Client: The target is a hemagglutinin from Enterobacteriaceae, possibly a single domain of it: MAKAGADIVKTETVFDSIKATQPAIPGTSIPKSFELNVNGQIVWVNPNATIHMGEYLTRNGLSHSTSEGSQAMLASLQSAFKDASSQGLKFNEKMQVGRWELVFSQRPTDPYPVLKHALYK

My starting binder is this nanobody: QVQLVESGGGLVQPGGSLRLSCAASRSLSDDDVVGWYRQAPGKERESVASHFDEDITAYADSVKGRFTISRDNAKNTVYLQMNSLKPEDTAVYYCTTQGADSPSASWGQGTQVTVSS

Backbone model:
């Protein structure tokens, strides 16, 4: 955890739980892929999942260029992942978690699950 | 693990068109994400176009309406059609591919596009 002094100025956000693994998708500020860590449980959110988040923001006038819209959507995803994990992840089938339609996978060689579909309705 | 070879670059006048091709060394799956990046001298590499599953595409604002990414999985080839070219489009263009289950991407060697009178 960061020390209190210099880090008190920073706002604690969902981005503290996210590690970008690729640069932003063209025309967006959302990382093309990233690791999401919720209480030590890690999921890799792949580019096919992230593109739908950008599309939702654009379709609803919440352009990816507004950090508030992106932060709210990612925070909602974080909460949905927490809930999905508590229910026990199902692989290669749709899980409906609140307003999210999610699909996870994990190959034998993957260190943690992959979120390969994430549609917010 | 995938080798990529770009072609189709060259010198073209402003307003002209070029079509870039990217041949992949093995089959591309529908879930693979493919894209084009470019790097102008003295600048950082930037994403230009990406093609996701379900035929979803995304473009940098600077190229929207002028560039079109497409793919032909049967030929293991990714394309970038570039129309209405501007001097600002001068760069080395790189093809990328990424599997659905890994953050690692494969990159080509690049092909030079020069837009000049």
């Amino acid at each position: 955890m960061a020390k209190a002094g210099a880090d008190i100025v920073k706002t604690e956000t969902v981005f503290d739980s996210i590690k970008a693994t690729q640069p932003a998708i063209p025309g967006t500020s959302i990382p093309k892929s990233f690791e999401l860590n919720v209480n030590g449980q890690i999921v890799w959110v792949n580019p096919n999942a992230t593109i739908h988040m950008g599309e939702y923001l654009t379709r609803n006038g919440l352009s990816h260029s507004t950090s508030e819209g992106s932060q709210a959507m990612l925070a909602s995803l974080q909460s949905a992942f927490k809930d999905a994990s508590s229910q026990g992840l199902k692989f290669n089938e749709k899980m409906q978690v609140g307003r999210w339609e999610l699909v996870f996978s994990q190959r034998p060689t993957d260190p943690y699950p992959v979120l390969k579909h994430a549609l917010y309705k | 693990q995938v080798q990529l070879v770009e072609s189709g670059g060259g010198l073209v006048q402003p307003g002209g068109s070029l079509r870039l091709s990217c041949a992949a060394s093995r089959s591309l799956s529908d879930d693979d994400v493919v894209g084009w990046y470019r790097q102008a001298p003295g600048k950082e590499r930037e994403s230009v176009a990406s093609h996701f599953d379900e035929d979803i595409t995304a473009y940098a604002d600077s190229v929207k309406g002028r560039f079109t990414i497409s793919r032909d999985n049967a030929k293991n080839t990714v394309y970038l059609q570039m129309n209405s070219l501007k001097p600002e489009d001068t760069a080395v263009y790189y093809c990328t591919t990424q599997g659905a289950d890994s953050p690692s991407a494969s990159w080509g060697q690049g092909t030079q596009v020069t837009v000049s009178s």

Where do they meet?

Consultant: At a patch of helix, strand and loop, with each chain numbered sequentially. The backbones of binder D31, D53 and A100 hydrogen bond to target N48 or N46. In CDR2, F52 rests against target P47 and I51, and I56 against I51 and E55. In CDR3, Q98 hydrogen bonds to target Q22, D101 forms a salt bridge with R107, and P103 lies against W44. All structures and binding effects here are computed, not measured. Each round is compared with the reference, the best design so far.

Client: Does I56Q with A100N improve recognition of the target?

Consultant: No, predicted recognition is far worse. Binder I56 in CDR2 lay against target I51 and E55, and the A100 backbone in CDR3 bonded to N46. The variant has no reliable pose. A polar glutamine may suit I51 poorly, or asparagine may crowd the loop, but the two cannot be separated.

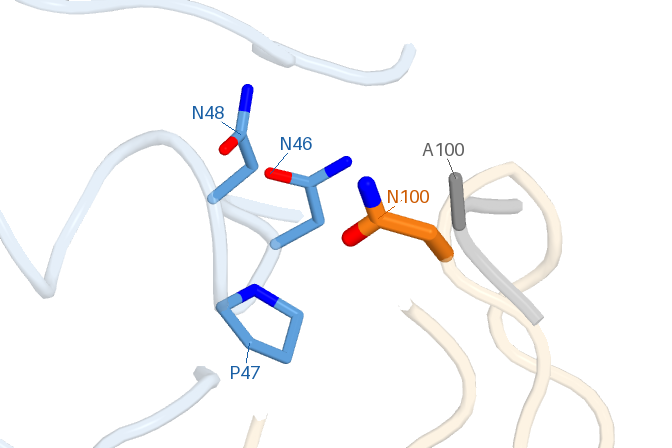
A100N near target N46, P47 and N48, with the old side chain gray, the new one orange and target residues blue. Dashes in these pictures mark polar contacts in a single prediction; the description keeps to bonds found in a majority of the models.

Client: Will D101G with S102P let the binder engage more strongly?

Consultant: No, much less strongly in the prediction. In CDR3, D101 paired with target R107 and S102 grazed W44, and now no dependable placement emerges. Glycine removes the salt bridge while proline restricts the backbone, and either could be responsible.

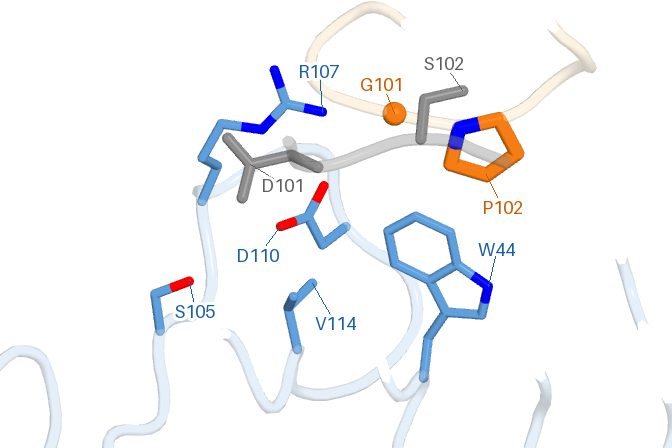
D101G and S102P laid onto the earlier pose, near target W44, R107 and D110.

Client: I'm deciding whether to order S50P. Is it better or worse than the reference?

Consultant: Far worse, with predicted binding dropping sharply. Binder S50, at the start of CDR2, only brushed target K32, yet the variant cannot be placed with confidence. So light a contact hardly explains that. Proline may distort the strand supporting the loop.

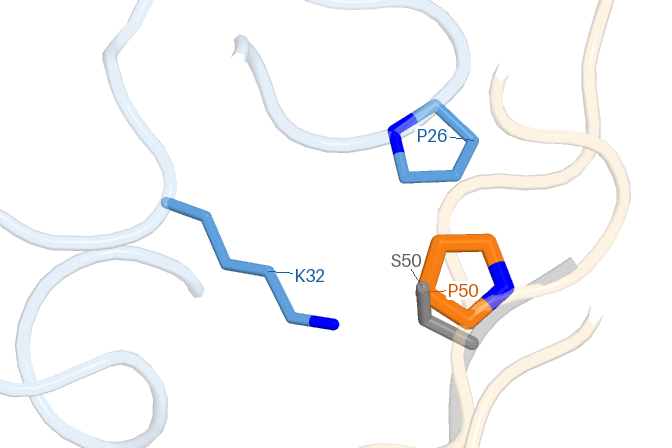
S50P laid onto the earlier pose, near target P26 and K32.

Client: My claim is that I56L makes a better binder. Agree or disagree?

Consultant: Agree, it is predicted to bind better. Leucine keeps the isoleucine's contacts with target I51 and E55 and also reaches H52. It is similarly hydrophobic but branches farther from the backbone, which probably fits this helix face better. I56L becomes the reference.

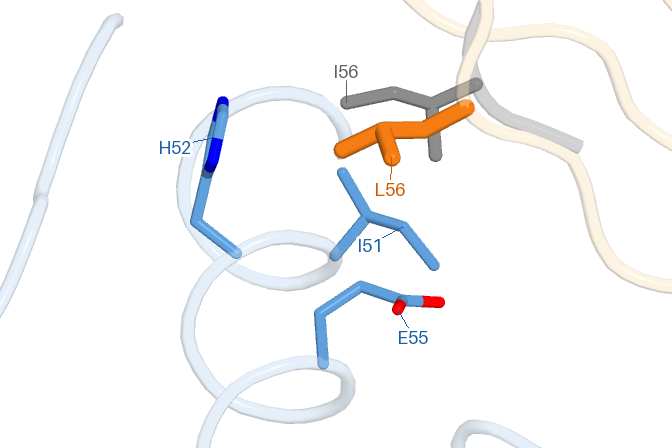
I56L beside target I51, H52 and E55.

Client: Does D53L give better recognition?

Consultant: No, modelled recognition worsens greatly. Binder D53 in CDR2 lay against target N48 and bonded to it through the backbone, whereas the leucine variant finds no convincing pose. Leucine has the same backbone groups, so I infer that the aspartate side chain helps shape the loop or suits this polar neighbour.

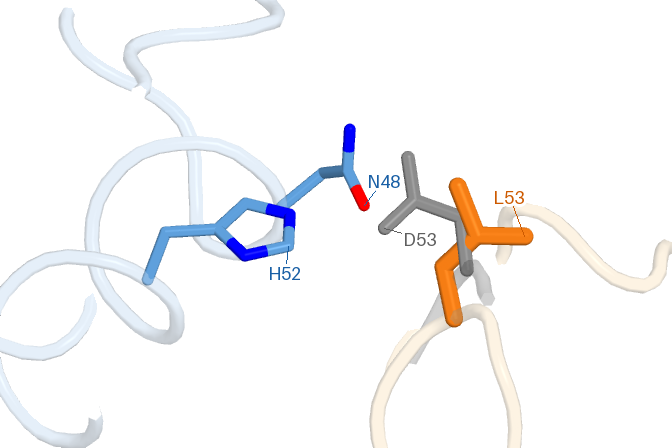
D53L near target N48 and H52.

Client: Will E54T with D101F strengthen engagement?

Consultant: No, it is expected to be much weaker. Binder E54 in CDR2 touched target H52 lightly. Threonine makes no lasting contact, and L56 loses H52 as well. In this reference, D101 hydrogen bonds to target S105 and, through its backbone, to R107. Phenylalanine lies against S105, R107 and V114 without those bonds. Both loops lose something, so neither mutation takes the blame alone.

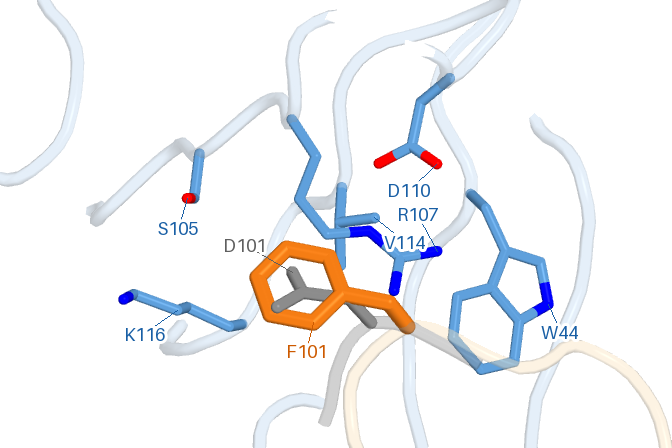
D101F among target S105, R107, D110 and V114.

Client: Would F52A be a better or worse variant to order?

Consultant: Much worse, by the prediction. The binder's F52 ring covered target P47, I51 and K32, and with alanine there is no trustworthy pose. A methyl group probably cannot fill the space over that largely nonpolar patch.

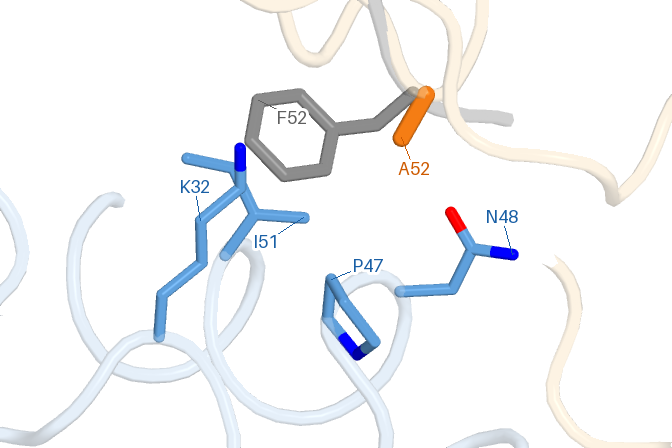
F52A laid onto the earlier pose, near target K32, P47 and I51.

Client: Suppose I say F52Y with D101T beats the reference. Do you agree?

Consultant: I disagree, as computed binding is far worse. Binder Y52 keeps target P47 and I51 but loses K32. T101 bonds to R107 and touches D110 and V114, but gives up the S105 bond. Binder Q98 gains contacts with target Q22, S33 and P47, while L56 loses E55. The contacts don't reveal which mutation costs more.

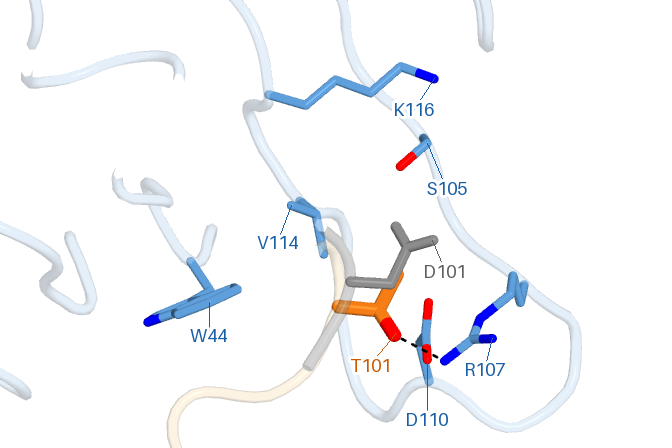
D101T among target S105, R107, D110 and V114.

Client: Does D53N with E54T improve recognition?

Consultant: No, predicted recognition falls steeply. Binder D53 met target N48 and E54 skimmed H52, but the variant has no credible pose. Even these modest substitutions remove neighbouring negative charges from CDR2, which may matter, though their separate effects are unknown.

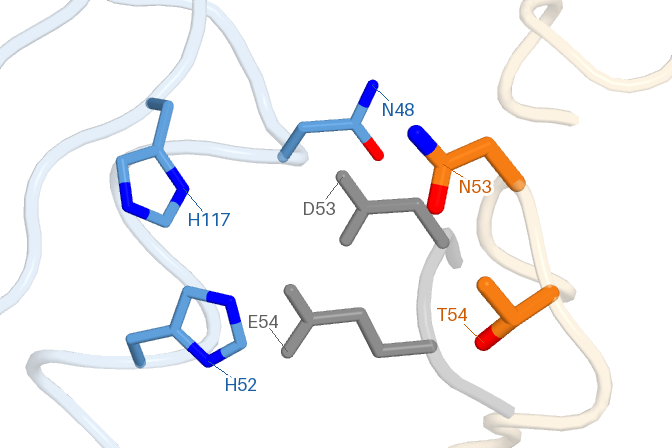
D53N and E54T near target N48, H52 and H117.

Client: Will D55G let it engage more strongly?

Consultant: Yes, more strongly in the model. Neither aspartate nor glycine at this CDR2 position touches the target consistently, so contacts don't explain the gain. Glycine may ease the turn between binder E54 and L56, or shed an unhelpful charge. The reference now carries I56L and D55G.

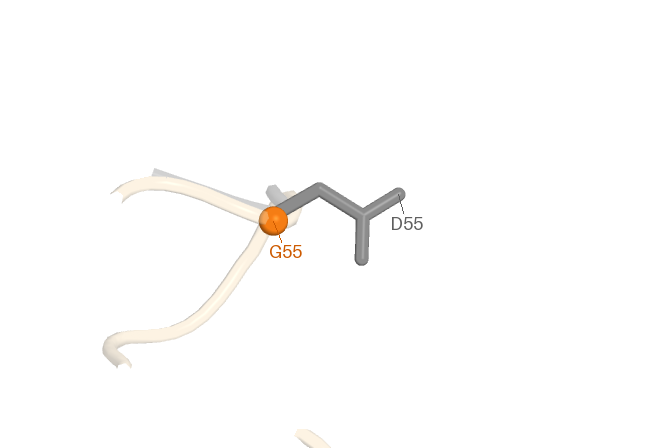
D55G, with no target residue close enough to be drawn.

Client: I'm considering ordering G99S. Better or worse?

Consultant: Worse, with a drop in predicted binding. Binder G99 in CDR3 had no stable contact. Serine grazes target W44 and binder Q98 gains P47, but D101 loses its bonds to S105 and R107, and L56 loses H52. Serine seems to shift the loop in a way this reference tolerates poorly.

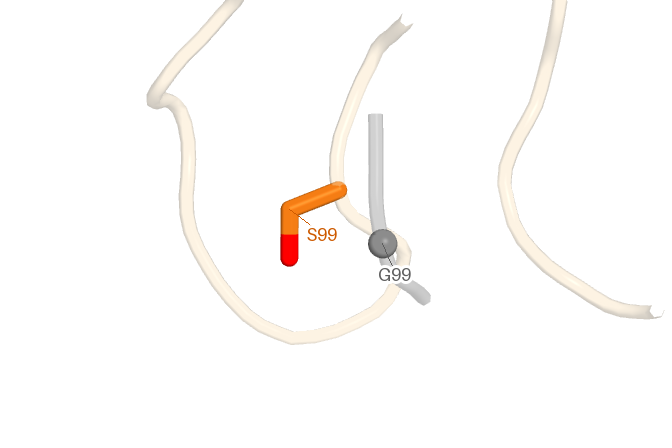
G99S, with no target residue close enough to be drawn.

Client: My next claim is that D101K binds better. Agree?

Consultant: Disagree, it is predicted to bind far worse. Binder D101 bonded to target S105 and R107, though it sat close to the like-charged D110. With lysine, no reliable pose remains. Any attraction to D110 may be outweighed by placing a positive charge beside R107.

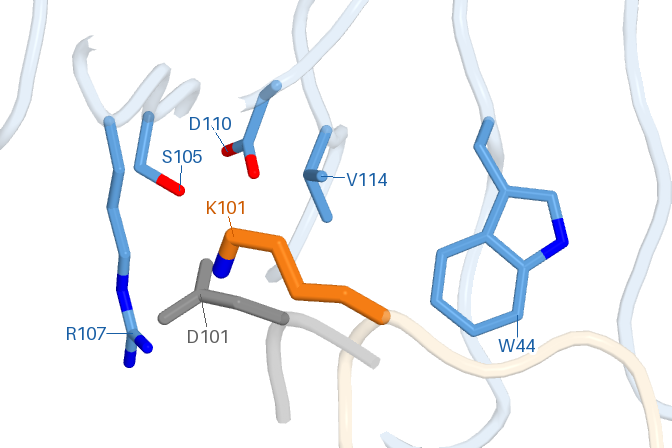
D101K near target S105, R107 and D110.

Client: Does P103N improve recognition?

Consultant: No, computed recognition is essentially unchanged. Asparagine in CDR3 lies against target W44 just as proline did. Binder Y37 picks up target Q22 and P23, Q98 gains P47, and D101 moves away from D110, while L56 loses H52. Proline's ring appears dispensable, but the reference keeps it.

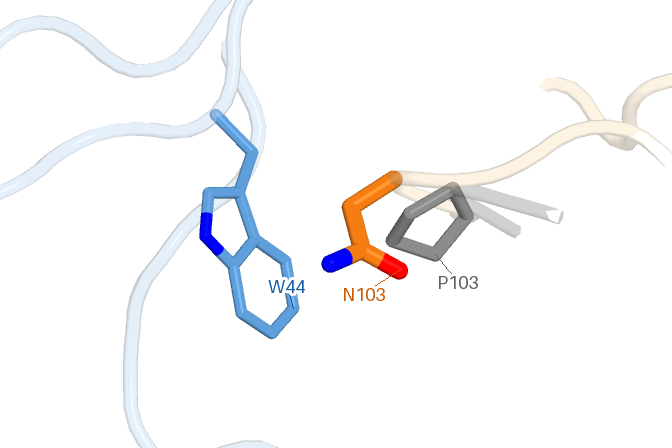
P103N beside target W44.

Client: Will E54G make engagement stronger?

Consultant: No, far weaker in the prediction. In the current reference, binder E54 hydrogen bonds to target H52, and glycine leaves no persistent contact. This mutation comes alone, so the glutamate appears important, plausibly as the histidine's partner. Its loss may also have hurt the earlier pairs containing E54T.

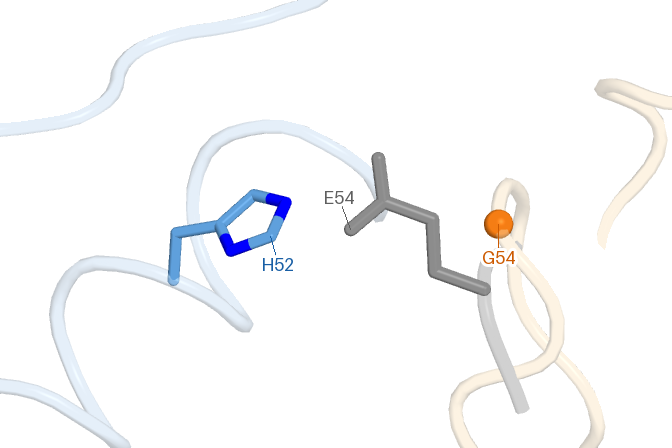
E54G near target H52.

Client: If I order D101Y with A105K, should I expect better or worse?

Consultant: Better, since predicted binding improves. Binder Y101 keeps a hydrogen bond to target S105 and lies against S105, R107 and V114, with no negative charge beside D110. Binder position 105, at the end of CDR3, goes from no regular contact to brushing target Q22. P103 gains T21 and Q22, while binder V33 loses P47, and S50 and F52 lose K32. Tyrosine offers both a broad ring and a hydroxyl, which may suit this site, but the credit belongs to the pair. Both join the reference.

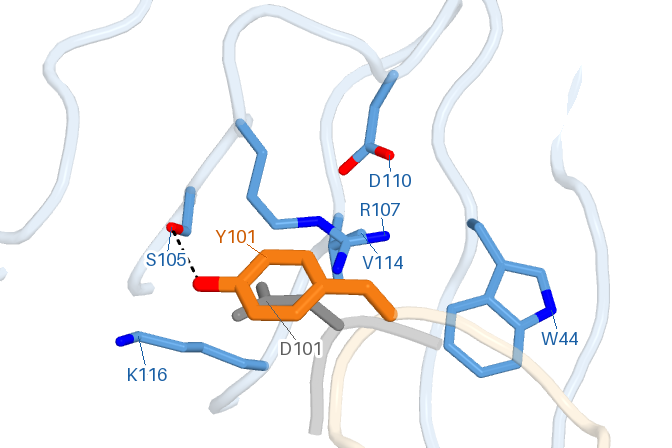
D101Y among target S105, R107, D110 and V114.

Client: I claim that G99S improves on this new reference. Agree or disagree?

Consultant: Disagree, the two are predicted to be about equal. Serine again grazes target W44 where glycine made no steady contact, and binder P103 loses Q22. The earlier penalty is absent, perhaps because Y101 is less sensitive to a loop shift than D101 was. Glycine stays.

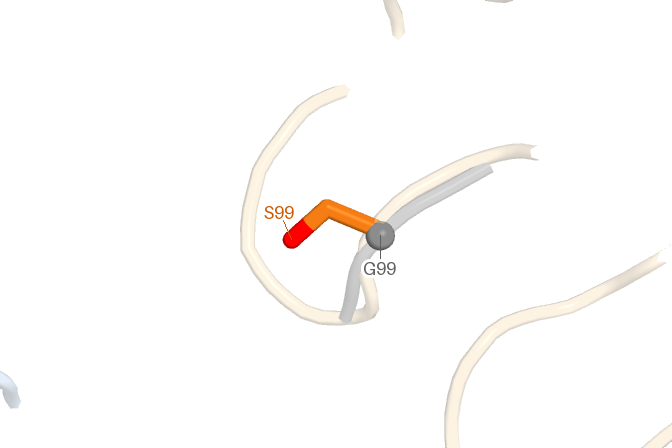
G99S in the new reference, with no target residue close enough to be drawn.

Client: Does D30S confer better recognition?

Consultant: No, predicted recognition is about the same. Neither residue at this CDR1 position holds a contact with the target, so the charge probably matters little. The reference keeps D30.

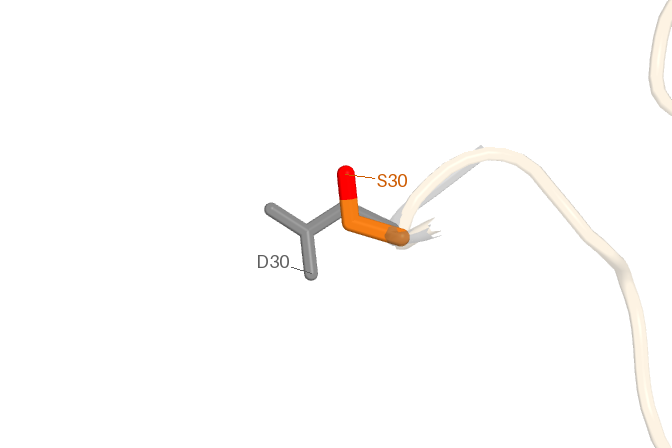
D30S, with no target residue close enough to be drawn.

Client: Which design is best overall?

Consultant: The one with D55G, I56L, D101Y and A105K. It is predicted to bind far better than the start, with a confidently modelled interface. Its sequence is: QVQLVESGGGLVQPGGSLRLSCAASRSLSDDDVVGWYRQAPGKERESVASHFDEGLTAYADSVKGRFTISRDNAKNTVYLQMNSLKPEDTAVYYCTTQGAYSPSKSWGQGTQVTVSS

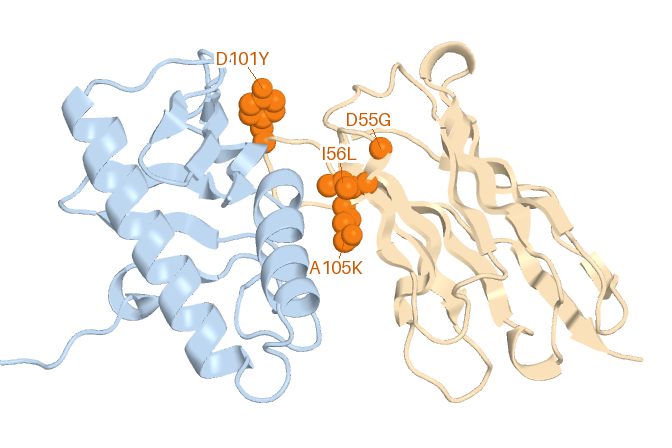
The final complex, with the target pale blue, the binder pale orange and side chains that differ from the start as orange spheres.

Client: So what does this target want from a binder?

Consultant: The predictions favor backbone hydrogen bonds from binder D31 and D53 to target N48, and from A100 to N46. Around these, D31 forms a salt bridge with target K116 and Q98 bonds to Q22.

In CDR2, they favor a large nonpolar side chain at 52, phenylalanine here, over target P47 and I51, and leucine at 56 against H52. Aspartate at 53 and glutamate at 54 are worth keeping, although the E54 bond to H52 is not evident in the final model. Position 55 prefers glycine to aspartate.

In CDR3, they favor tyrosine at 101, across target S105, R107 and V114, though it appears only together with lysine at binder 105. Position 103 covers target W44 and accepted asparagine as well as proline.

They argue against proline at binder 50, alanine at 52, leucine at 53, glycine at 54 and lysine at 101. Serine at 99 is at best neutral, and its cost depends on the surrounding design.